The binder covers a largely helical, polar face of a Cro-like repressor protein from unclassified Caudoviricetes. Basic side chains are scattered around a small patch where a helix runs into a loop.

The target sequence, which may be one domain of the protein: MPASYLNDTIHRKSYHRVAQLRATHGYTQKQVAEAINMSRDHLASIESGRCWMSTKSLVNLSRFYGVSTDYLLGLSDVRTRAA

The starting design, a 94-residue minibinder: SDELIKILINEAAGKGPEIAADVAISLIKVLGKDEDEREKVFLKVVKTLMKRGKKTTKEVLRKILERPDDLIKAGMSEKEASNVLDTIEALIEN

The predicted pose of the binder on its target:
């Protein structure tokens, strides 16, 4: 498989996880966006894969949900951050 | 209210995913007086379905995914409906 296909697969896993974490916690896009100081439209773009998470967004979402950055990036199936 | 959503969705889910999707869309329409309230109703439906099981959740959400025009009829703008459908896709795939 080409490297670009694997990268696209990981990216899809990543932005679906962001959307899934929000929906399963019962948060609206507005609620999360406000909590991490981001526009609702920007969060929607991240959750659909139209926009990549910046380093700042990644860290803020990791802290907000209490999950590892590797999990949010689709690089690991383990949710928890190392202590 | 949250209890009304739980009762109606659980009853509808027992009758099949098409009926549960119909009830979910009707609840969004009736209880969702603005975008924020419609999103809250949708999320409560998802939470209720998840308690019944992942398979049930995916089956019902697939039926909603097939009906974007009904989300518009329930009061959503195209942008609002697109965001909801994107969330549904994320929930189904995982």
């Amino acid at each position: 498989m080409p490297a670009s296909y694997l990268n696209d697969t990981i990216h899809r896993k990543s932005y679906h996880r962001v959307a899934q974490l929000r929906a399963t916690h019962g948060y609206t896009q507005k609620q999360v966006a406000e909590a991490i100081n981001m526009s609702r439209d920007h969060l929607a773009s991240i959750e659909s894969g139209r926009c990549w998470m910046s380093t700042k967004s990644l860290v803020n979402l990791s802290r907000f949900y209490g999950v590892s950055t590797d999990y949010l990036l689709g690089l690991s199936d383990v949710r928890t951050r190392a202590a | 209210s949250d209890e009304l959503i739980k009762i109606l969705i659980n009853e509808a889910a027992g009758k099949g995913p098409e009926i549960a999707a119909d009830v979910a869309i009707s609840l969004i329409k009736v209880l969702g007086k603005d975008e924020d309230e419609r999103e809250k109703v949708f999320l409560k439906v998802v939470k209720t379905l998840m308690k019944r099981g992942k398979k049930t959740t995916k089956e019902v959400l697939r039926k909603i995914l097939e009906r974007p025009d009904d989300l518009i009829k329930a009061g959503m703008s195209e942008k609002e409906a697109s965001n909801v459908l994107d969330t549904i896709e994320a929930l189904i795939e995982n």

The binder's helix 3 lies against the target's Ala23 and Thr28 and forms salt bridges with Arg22, Lys30 and Arg40. Its helix 6 and C-terminus run past the target's Arg12, His16 and Gln20. Every gain, loss or unchanged result here, like every structure, is computed rather than measured. Each step edits the baseline, the best design so far.

## Step 1: Glu66 and Val84

Proline goes in place of Glu66, in a loop, and leucine in place of Val84, in helix 6. Neither original residue touches the target consistently. The pair is predicted to be advantageous and becomes the baseline. The new residues also lack steady contacts, and the binder's Glu93 loses its hydrogen bond to the target's His16, so the contacts do not explain the gain.

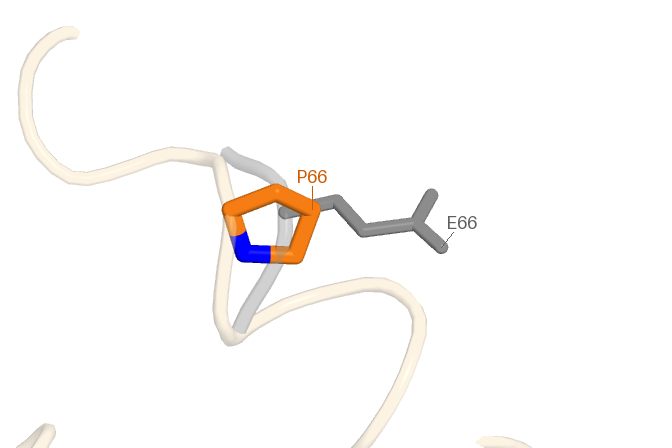
Proline (orange) in place of Glu66 (gray), with no target residue, blue in other close-ups, near enough to draw. In every panel, a dashed line is a polar contact in that particular model; the text counts only contacts that most of the models share.

## Step 2: Glu93

The edit is leucine in place of Glu93, a helix 6 residue that pairs with the target's Arg12 and rests against His16. It is expected to reduce affinity and is dropped. Leucine still meets His16 but cannot form the salt bridge, suggesting that this spot prefers a polar partner.

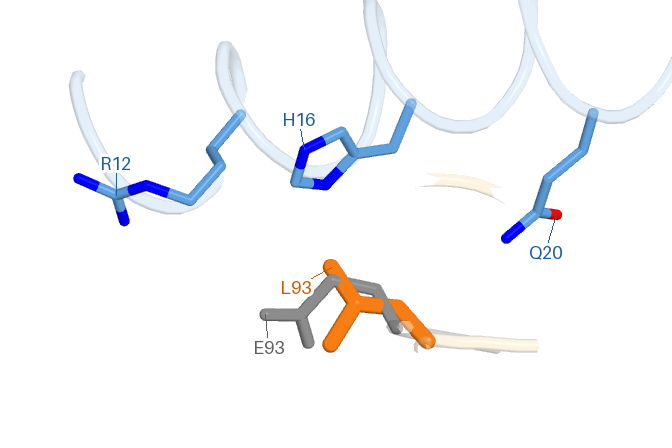
Leucine in place of Glu93, beside the target's Arg12, His16 and Gln20.

## Step 3: Asp36 and Asn83

Asparagine goes in place of Asp36, the helix 3 partner of the target's Lys30, and arginine in place of Asn83, which grazes the target's Gln29, Ala44 and Arg50 from helix 6. The variant scores far below the baseline and is discarded. No reliable binding geometry emerges. Removing an acid and adding a base may both be costly against a positive surface.

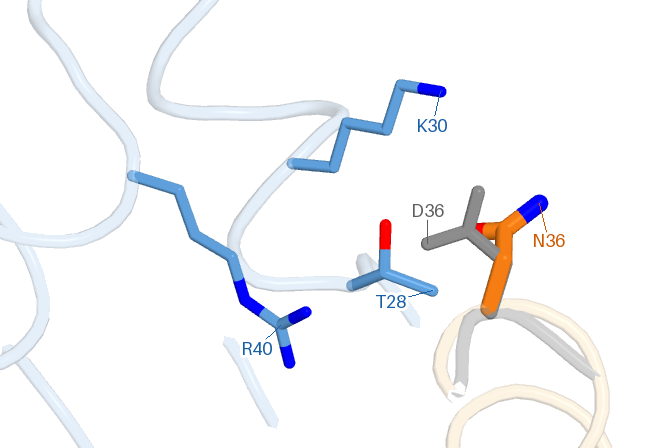
Asparagine in place of Asp36, overlaid on the earlier pose near the target's Thr28, Lys30 and Arg40.

## Step 4: Lys79 and Glu93

Helix 6 receives alanine in place of Lys79 and aspartate in place of Glu93. The old residues form salt bridges with the target's Asp41 and Arg12, respectively. Together the edits are expected to enhance affinity, and both are kept.

Ala79 has no lasting contact, and the binder's Glu35 stops packing against the target's Arg40. Asp93, however, keeps the Arg12 bridge and His16 packing while adding a hydrogen bond to His16. The shorter acid may fit better, though neither edit is tested alone.

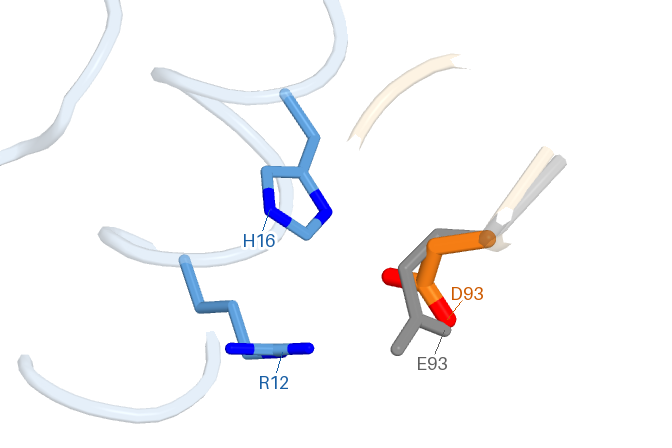
Aspartate in place of Glu93, with the target's Arg12 and His16.

## Step 5: Leu43 and Glu89

This step puts glutamine in place of Leu43 and threonine in place of Glu89. Leu43, in helix 3, nestles against the target's Ala23, Gly26, Tyr27 and Thr28, while Glu89, in helix 6, only brushes His16. The pair is predicted to be severely damaging and is dropped. The binder can no longer be placed with confidence. A polar amide in leucine's snug site is the likelier cause, but the effects are not separated.

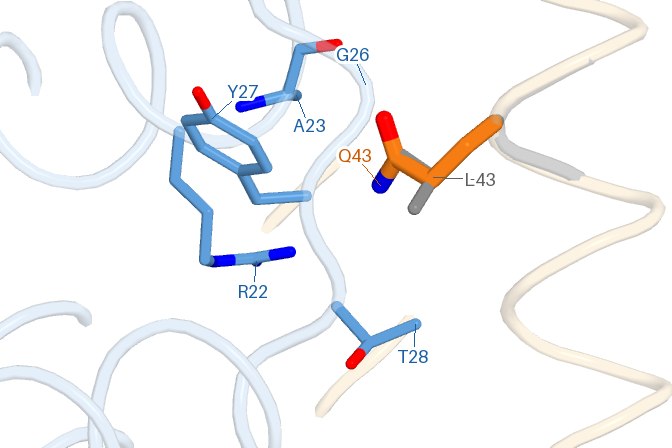
Glutamine in place of Leu43, overlaid on the earlier pose by the target's Ala23, Gly26, Tyr27 and Thr28.

## Step 6: Leu91

Serine goes in place of Leu91, which leans on the target's Ala23 from helix 6. This is expected to hurt greatly, so leucine stays. The modelled complex becomes uncertain, probably because a small polar side chain cannot cover the alanine's methyl group as leucine does.

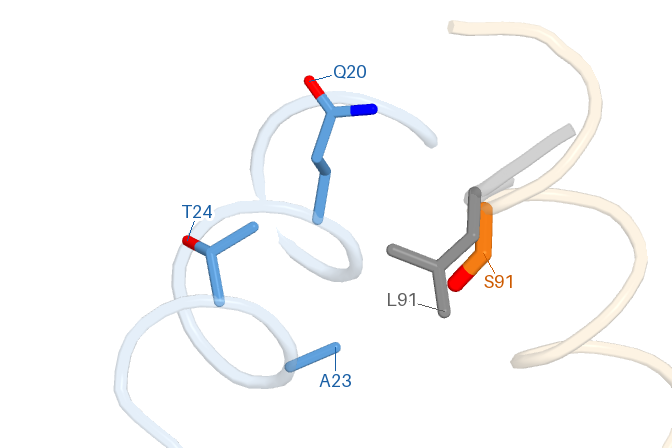
Serine in place of Leu91, near the target's Gln20, Ala23 and Thr24.

## Step 7: Asn83

The edit is serine in place of Asn83, which in the current baseline hydrogen-bonds to the target's Gln29. The variant is inferior by the score and is set aside. Serine also bonds to Gln29, so the contacts leave the decline unexplained.

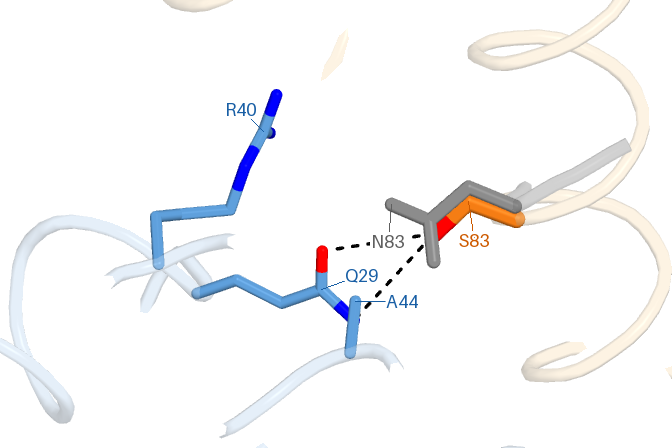
Serine in place of Asn83, with the target's Gln29, Arg40 and Ala44.

## Step 8: Asp36 and Leu43

Helix 3 takes glutamate in place of Asp36, which pairs with the target's Lys30, and arginine in place of Leu43, which covers the target's Ala23 and adjoining loop. Affinity is expected to fall sharply, and the baseline stands. No dependable pose is found. Glutamate preserves the charge, so suspicion falls mainly on arginine, which brings a positive group close to the target's Arg22.

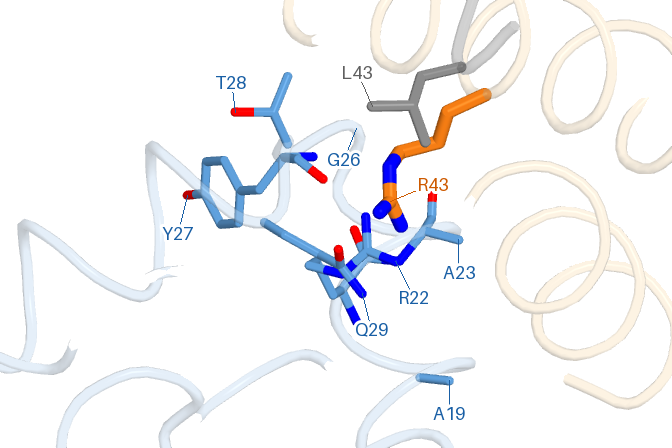
Arginine in place of Leu43, overlaid on the earlier pose among the target's Arg22, Ala23, Tyr27 and Thr28.

## Step 9: Glu39

Leucine goes in place of Glu39 in helix 3. The glutamate forms a salt bridge with the target's Arg22, lies against Thr28 and hydrogen-bonds to the Gln29 backbone. The edit scores far below the baseline and is rejected. The binder's position is left unresolved, plausibly because leucine can replace neither polar interaction.

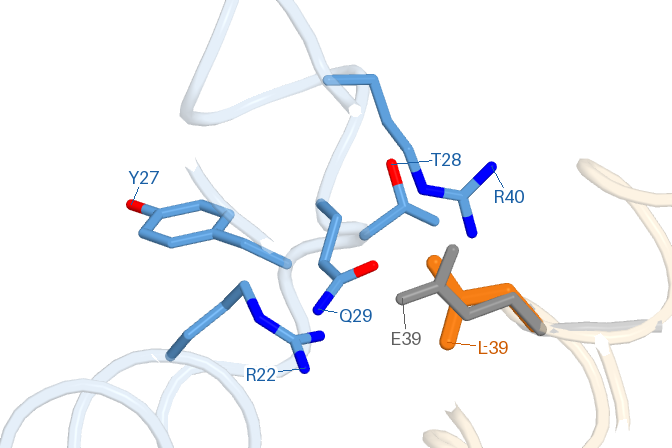
Leucine in place of Glu39, overlaid on the earlier pose beside the target's Arg22, Thr28 and Gln29.

## Step 10: Glu89 and Ala90

Helix 6 gets aspartate in place of Glu89, at the interface's fringe, and valine in place of Ala90. The alanine sits against the target's His16 and makes a backbone hydrogen bond to Gln20. The combination is expected to hurt badly and is dropped. It yields no convincing complex. Valine may crowd a tight site, and both new residues favor helices less than those they replace.

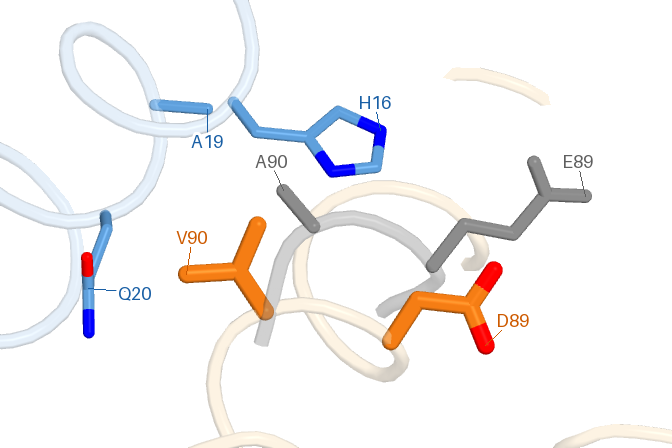
Valine in place of Ala90 and aspartate in place of Glu89, near the target's His16, Ala19 and Gln20.

## Step 11: Glu39 and Glu89

The edits are phenylalanine in place of Glu39, partner of the target's Arg22, and lysine in place of Glu89, which skims the target's His16. By the score the result is far inferior, and neither is kept. Its docking is uncertain. As in step 9, losing the carboxylate at 39 could suffice, although the added positive charge may contribute.

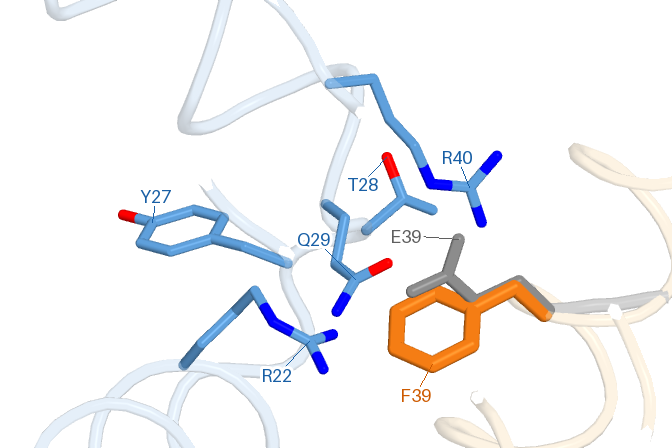
Phenylalanine in place of Glu39, overlaid on the earlier pose near the target's Arg22, Thr28 and Gln29.

## Step 12: Asp93

Leucine goes in place of Asp93, which bridges to the target's Arg12 and both touches and hydrogen-bonds to His16. The edit is predicted to be highly damaging, so aspartate remains. Leucine retains only the His16 packing, and the binder's Ala90 loses its backbone bond to the target's Gln20. Packing alone again appears insufficient here.

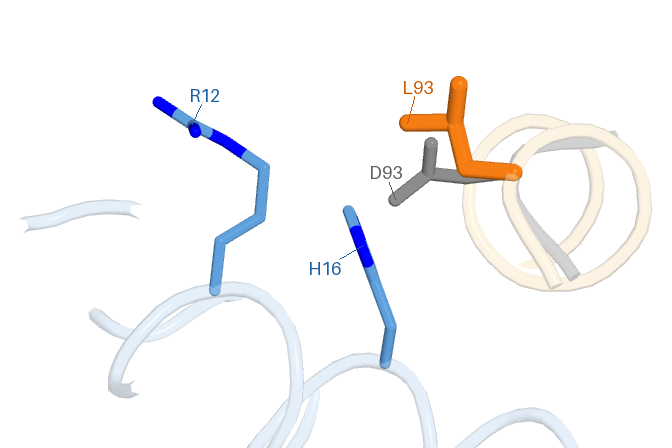
Leucine in place of Asp93, with the target's Arg12 and His16.

## Step 13: Thr87 and Ala90

Helix 6 carries isoleucine in place of Thr87, which hydrogen-bonds to the target's Arg22, and glutamine in place of Ala90, which abuts the target's His16. The pair is expected to reduce affinity greatly and is discarded. No trustworthy arrangement of the chains results. The missing hydroxyl, the extra bulk at 90, or both could be responsible.

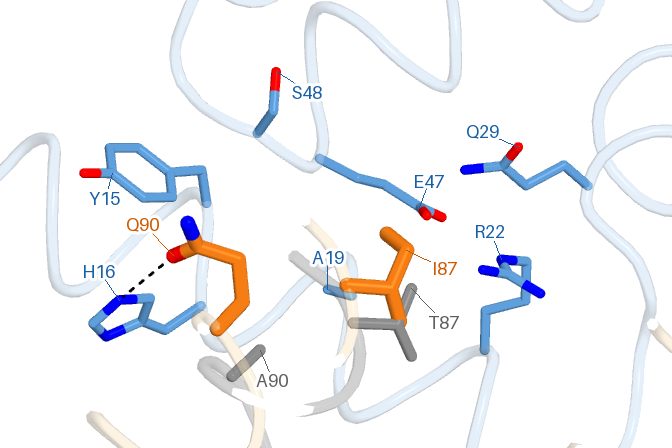
Glutamine in place of Ala90 and isoleucine in place of Thr87, with target residues including His16, Ala19 and Arg22.

## Step 14: Asp36 and Asp93

Tyrosine goes in place of both Asp36 and Asp93, the acids paired with the target's Lys30 and Arg12. The variant scores far below the baseline, which is retained. Its binding mode is unclear. Bulky neutral rings probably suit these basic neighbors poorly, though the blame cannot be divided.

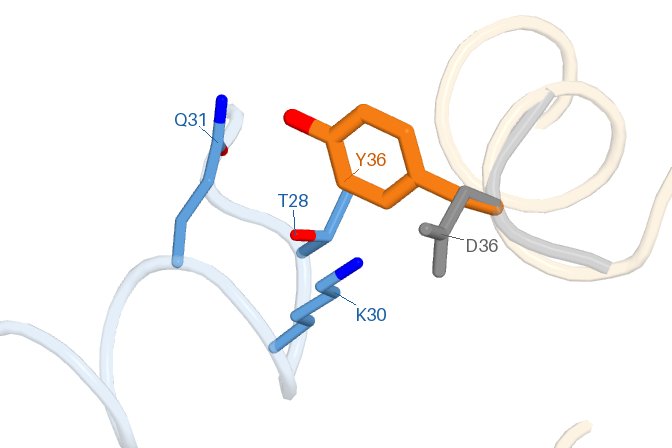
Tyrosine in place of Asp36, overlaid on the earlier pose by the target's Thr28, Lys30 and Gln31.

## Step 15: Asn94

The edit is aspartate in place of Asn94, the binder's C-terminal residue, which rests on the target's Gln20. It is predicted to be tolerated, with about the same result, and the baseline stays. Aspartate keeps the contact with a similar shape, suggesting that the added charge matters little.

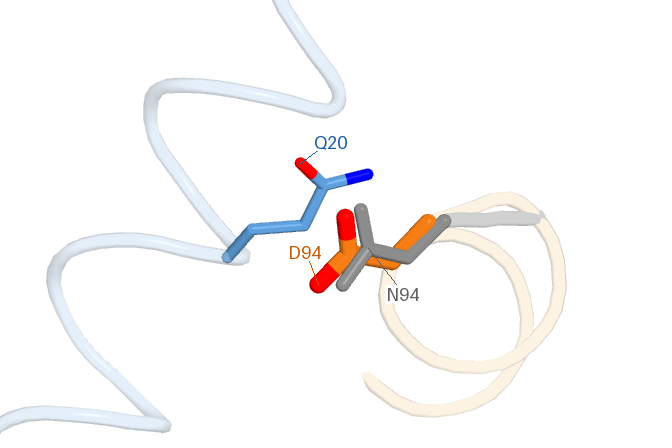
Aspartate in place of Asn94, beside the target's Gln20.

## Step 16: Asn94

Methionine goes in place of Asn94, still against the target's Gln20. This is expected to help and joins the baseline. Methionine touches the same residue, so no new partner explains the gain. Its longer, flexible, nonpolar chain may cover the glutamine more fully.

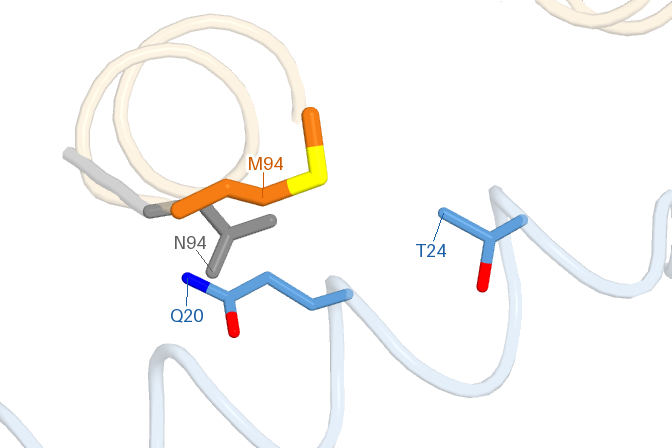
Methionine in place of Asn94, with the target's Gln20 and Thr24.

## Step 17: Thr87

The edit is aspartate in place of Thr87, the hydrogen-bond partner of the target's Arg22. It is predicted to be very damaging and is dropped. Despite the prospect of a salt bridge, the binder finds no well-defined position. Aspartate may be costly to bury, or may repel the binder's Glu39, which already engages that arginine.

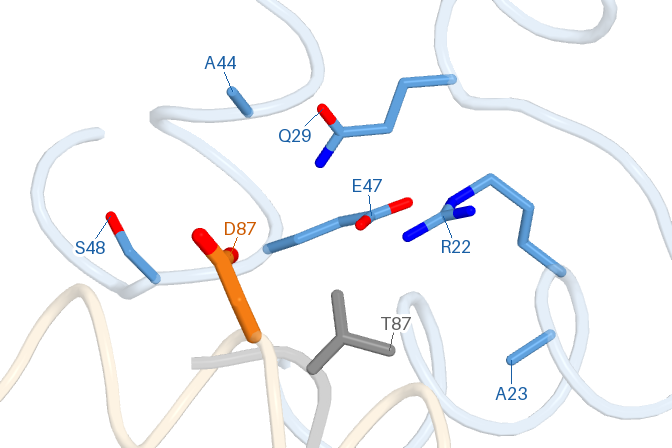
Aspartate in place of Thr87, overlaid on the earlier pose near the target's Arg22, Gln29 and Glu47.

## Step 18: Asp93 and Met94

Glutamate goes in place of Asp93 and asparagine in place of Met94. In this baseline Asp93 touches and hydrogen-bonds to the target's His16, without a steady Arg12 bridge, and Met94 lies on the target's Gln20. The variant is far inferior by the score and is not adopted. Glu93 keeps the packing but loses the hydrogen bond, and Asn94 scarcely reaches Gln20. Step 16 suggests that losing methionine contributes, and the longer acid may add to the cost.

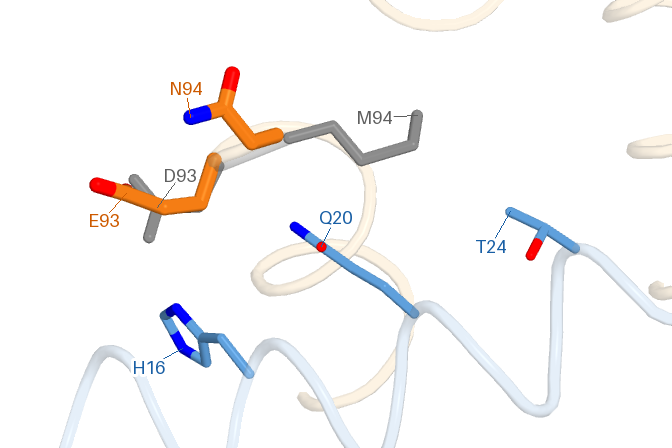
Glutamate in place of Asp93 and asparagine in place of Met94, near the target's His16, Gln20 and Thr24.

## The resulting design

The best design is the baseline from step 16: SDELIKILINEAAGKGPEIAADVAISLIKVLGKDEDEREKVFLKVVKTLMKRGKKTTKEVLRKILPRPDDLIKAGMSEAEASNLLDTIEALIDM

It carries Pro66, Ala79, Leu84, Asp93 and Met94, scores far above the starting design, and has a confidently predicted interface.

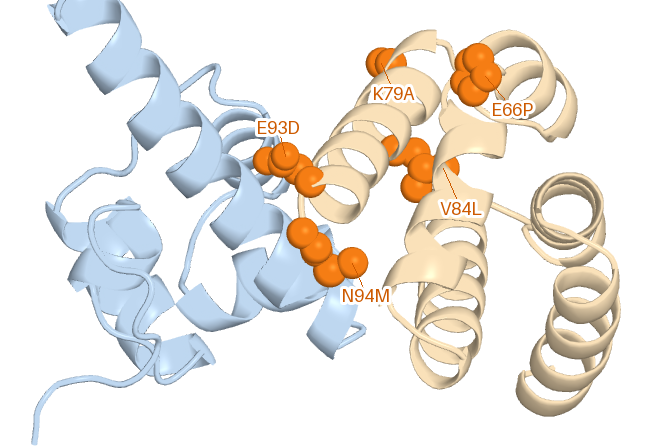
The final complex, with the target pale blue, the binder pale orange and side chains that differ from the start as orange spheres.

## What this target wants

The predictions favor a small nonpolar center surrounded by acidic and polar groups. The binder's Leu91 and Leu43 cover the target's Ala23, with Leu43 extending over the adjoining loop. The binder's Glu39 and neutral Thr87 hold the target's Arg22. Single edits support keeping Glu39, Thr87 and Leu91, while the case for Leu43, a small Ala90 and an acidic Asp36 rests on paired edits.

Further along the binder, the predictions prefer asparagine to serine at 83, a short acid at 93 that can hydrogen-bond to the target's His16, and methionine at 94 against the target's Gln20. They argue against polar replacements for the two leucines, nonpolar residues at 39 or 93 and aspartate at 87, and less certainly against bulk at 90 or added positive charge facing this basic surface.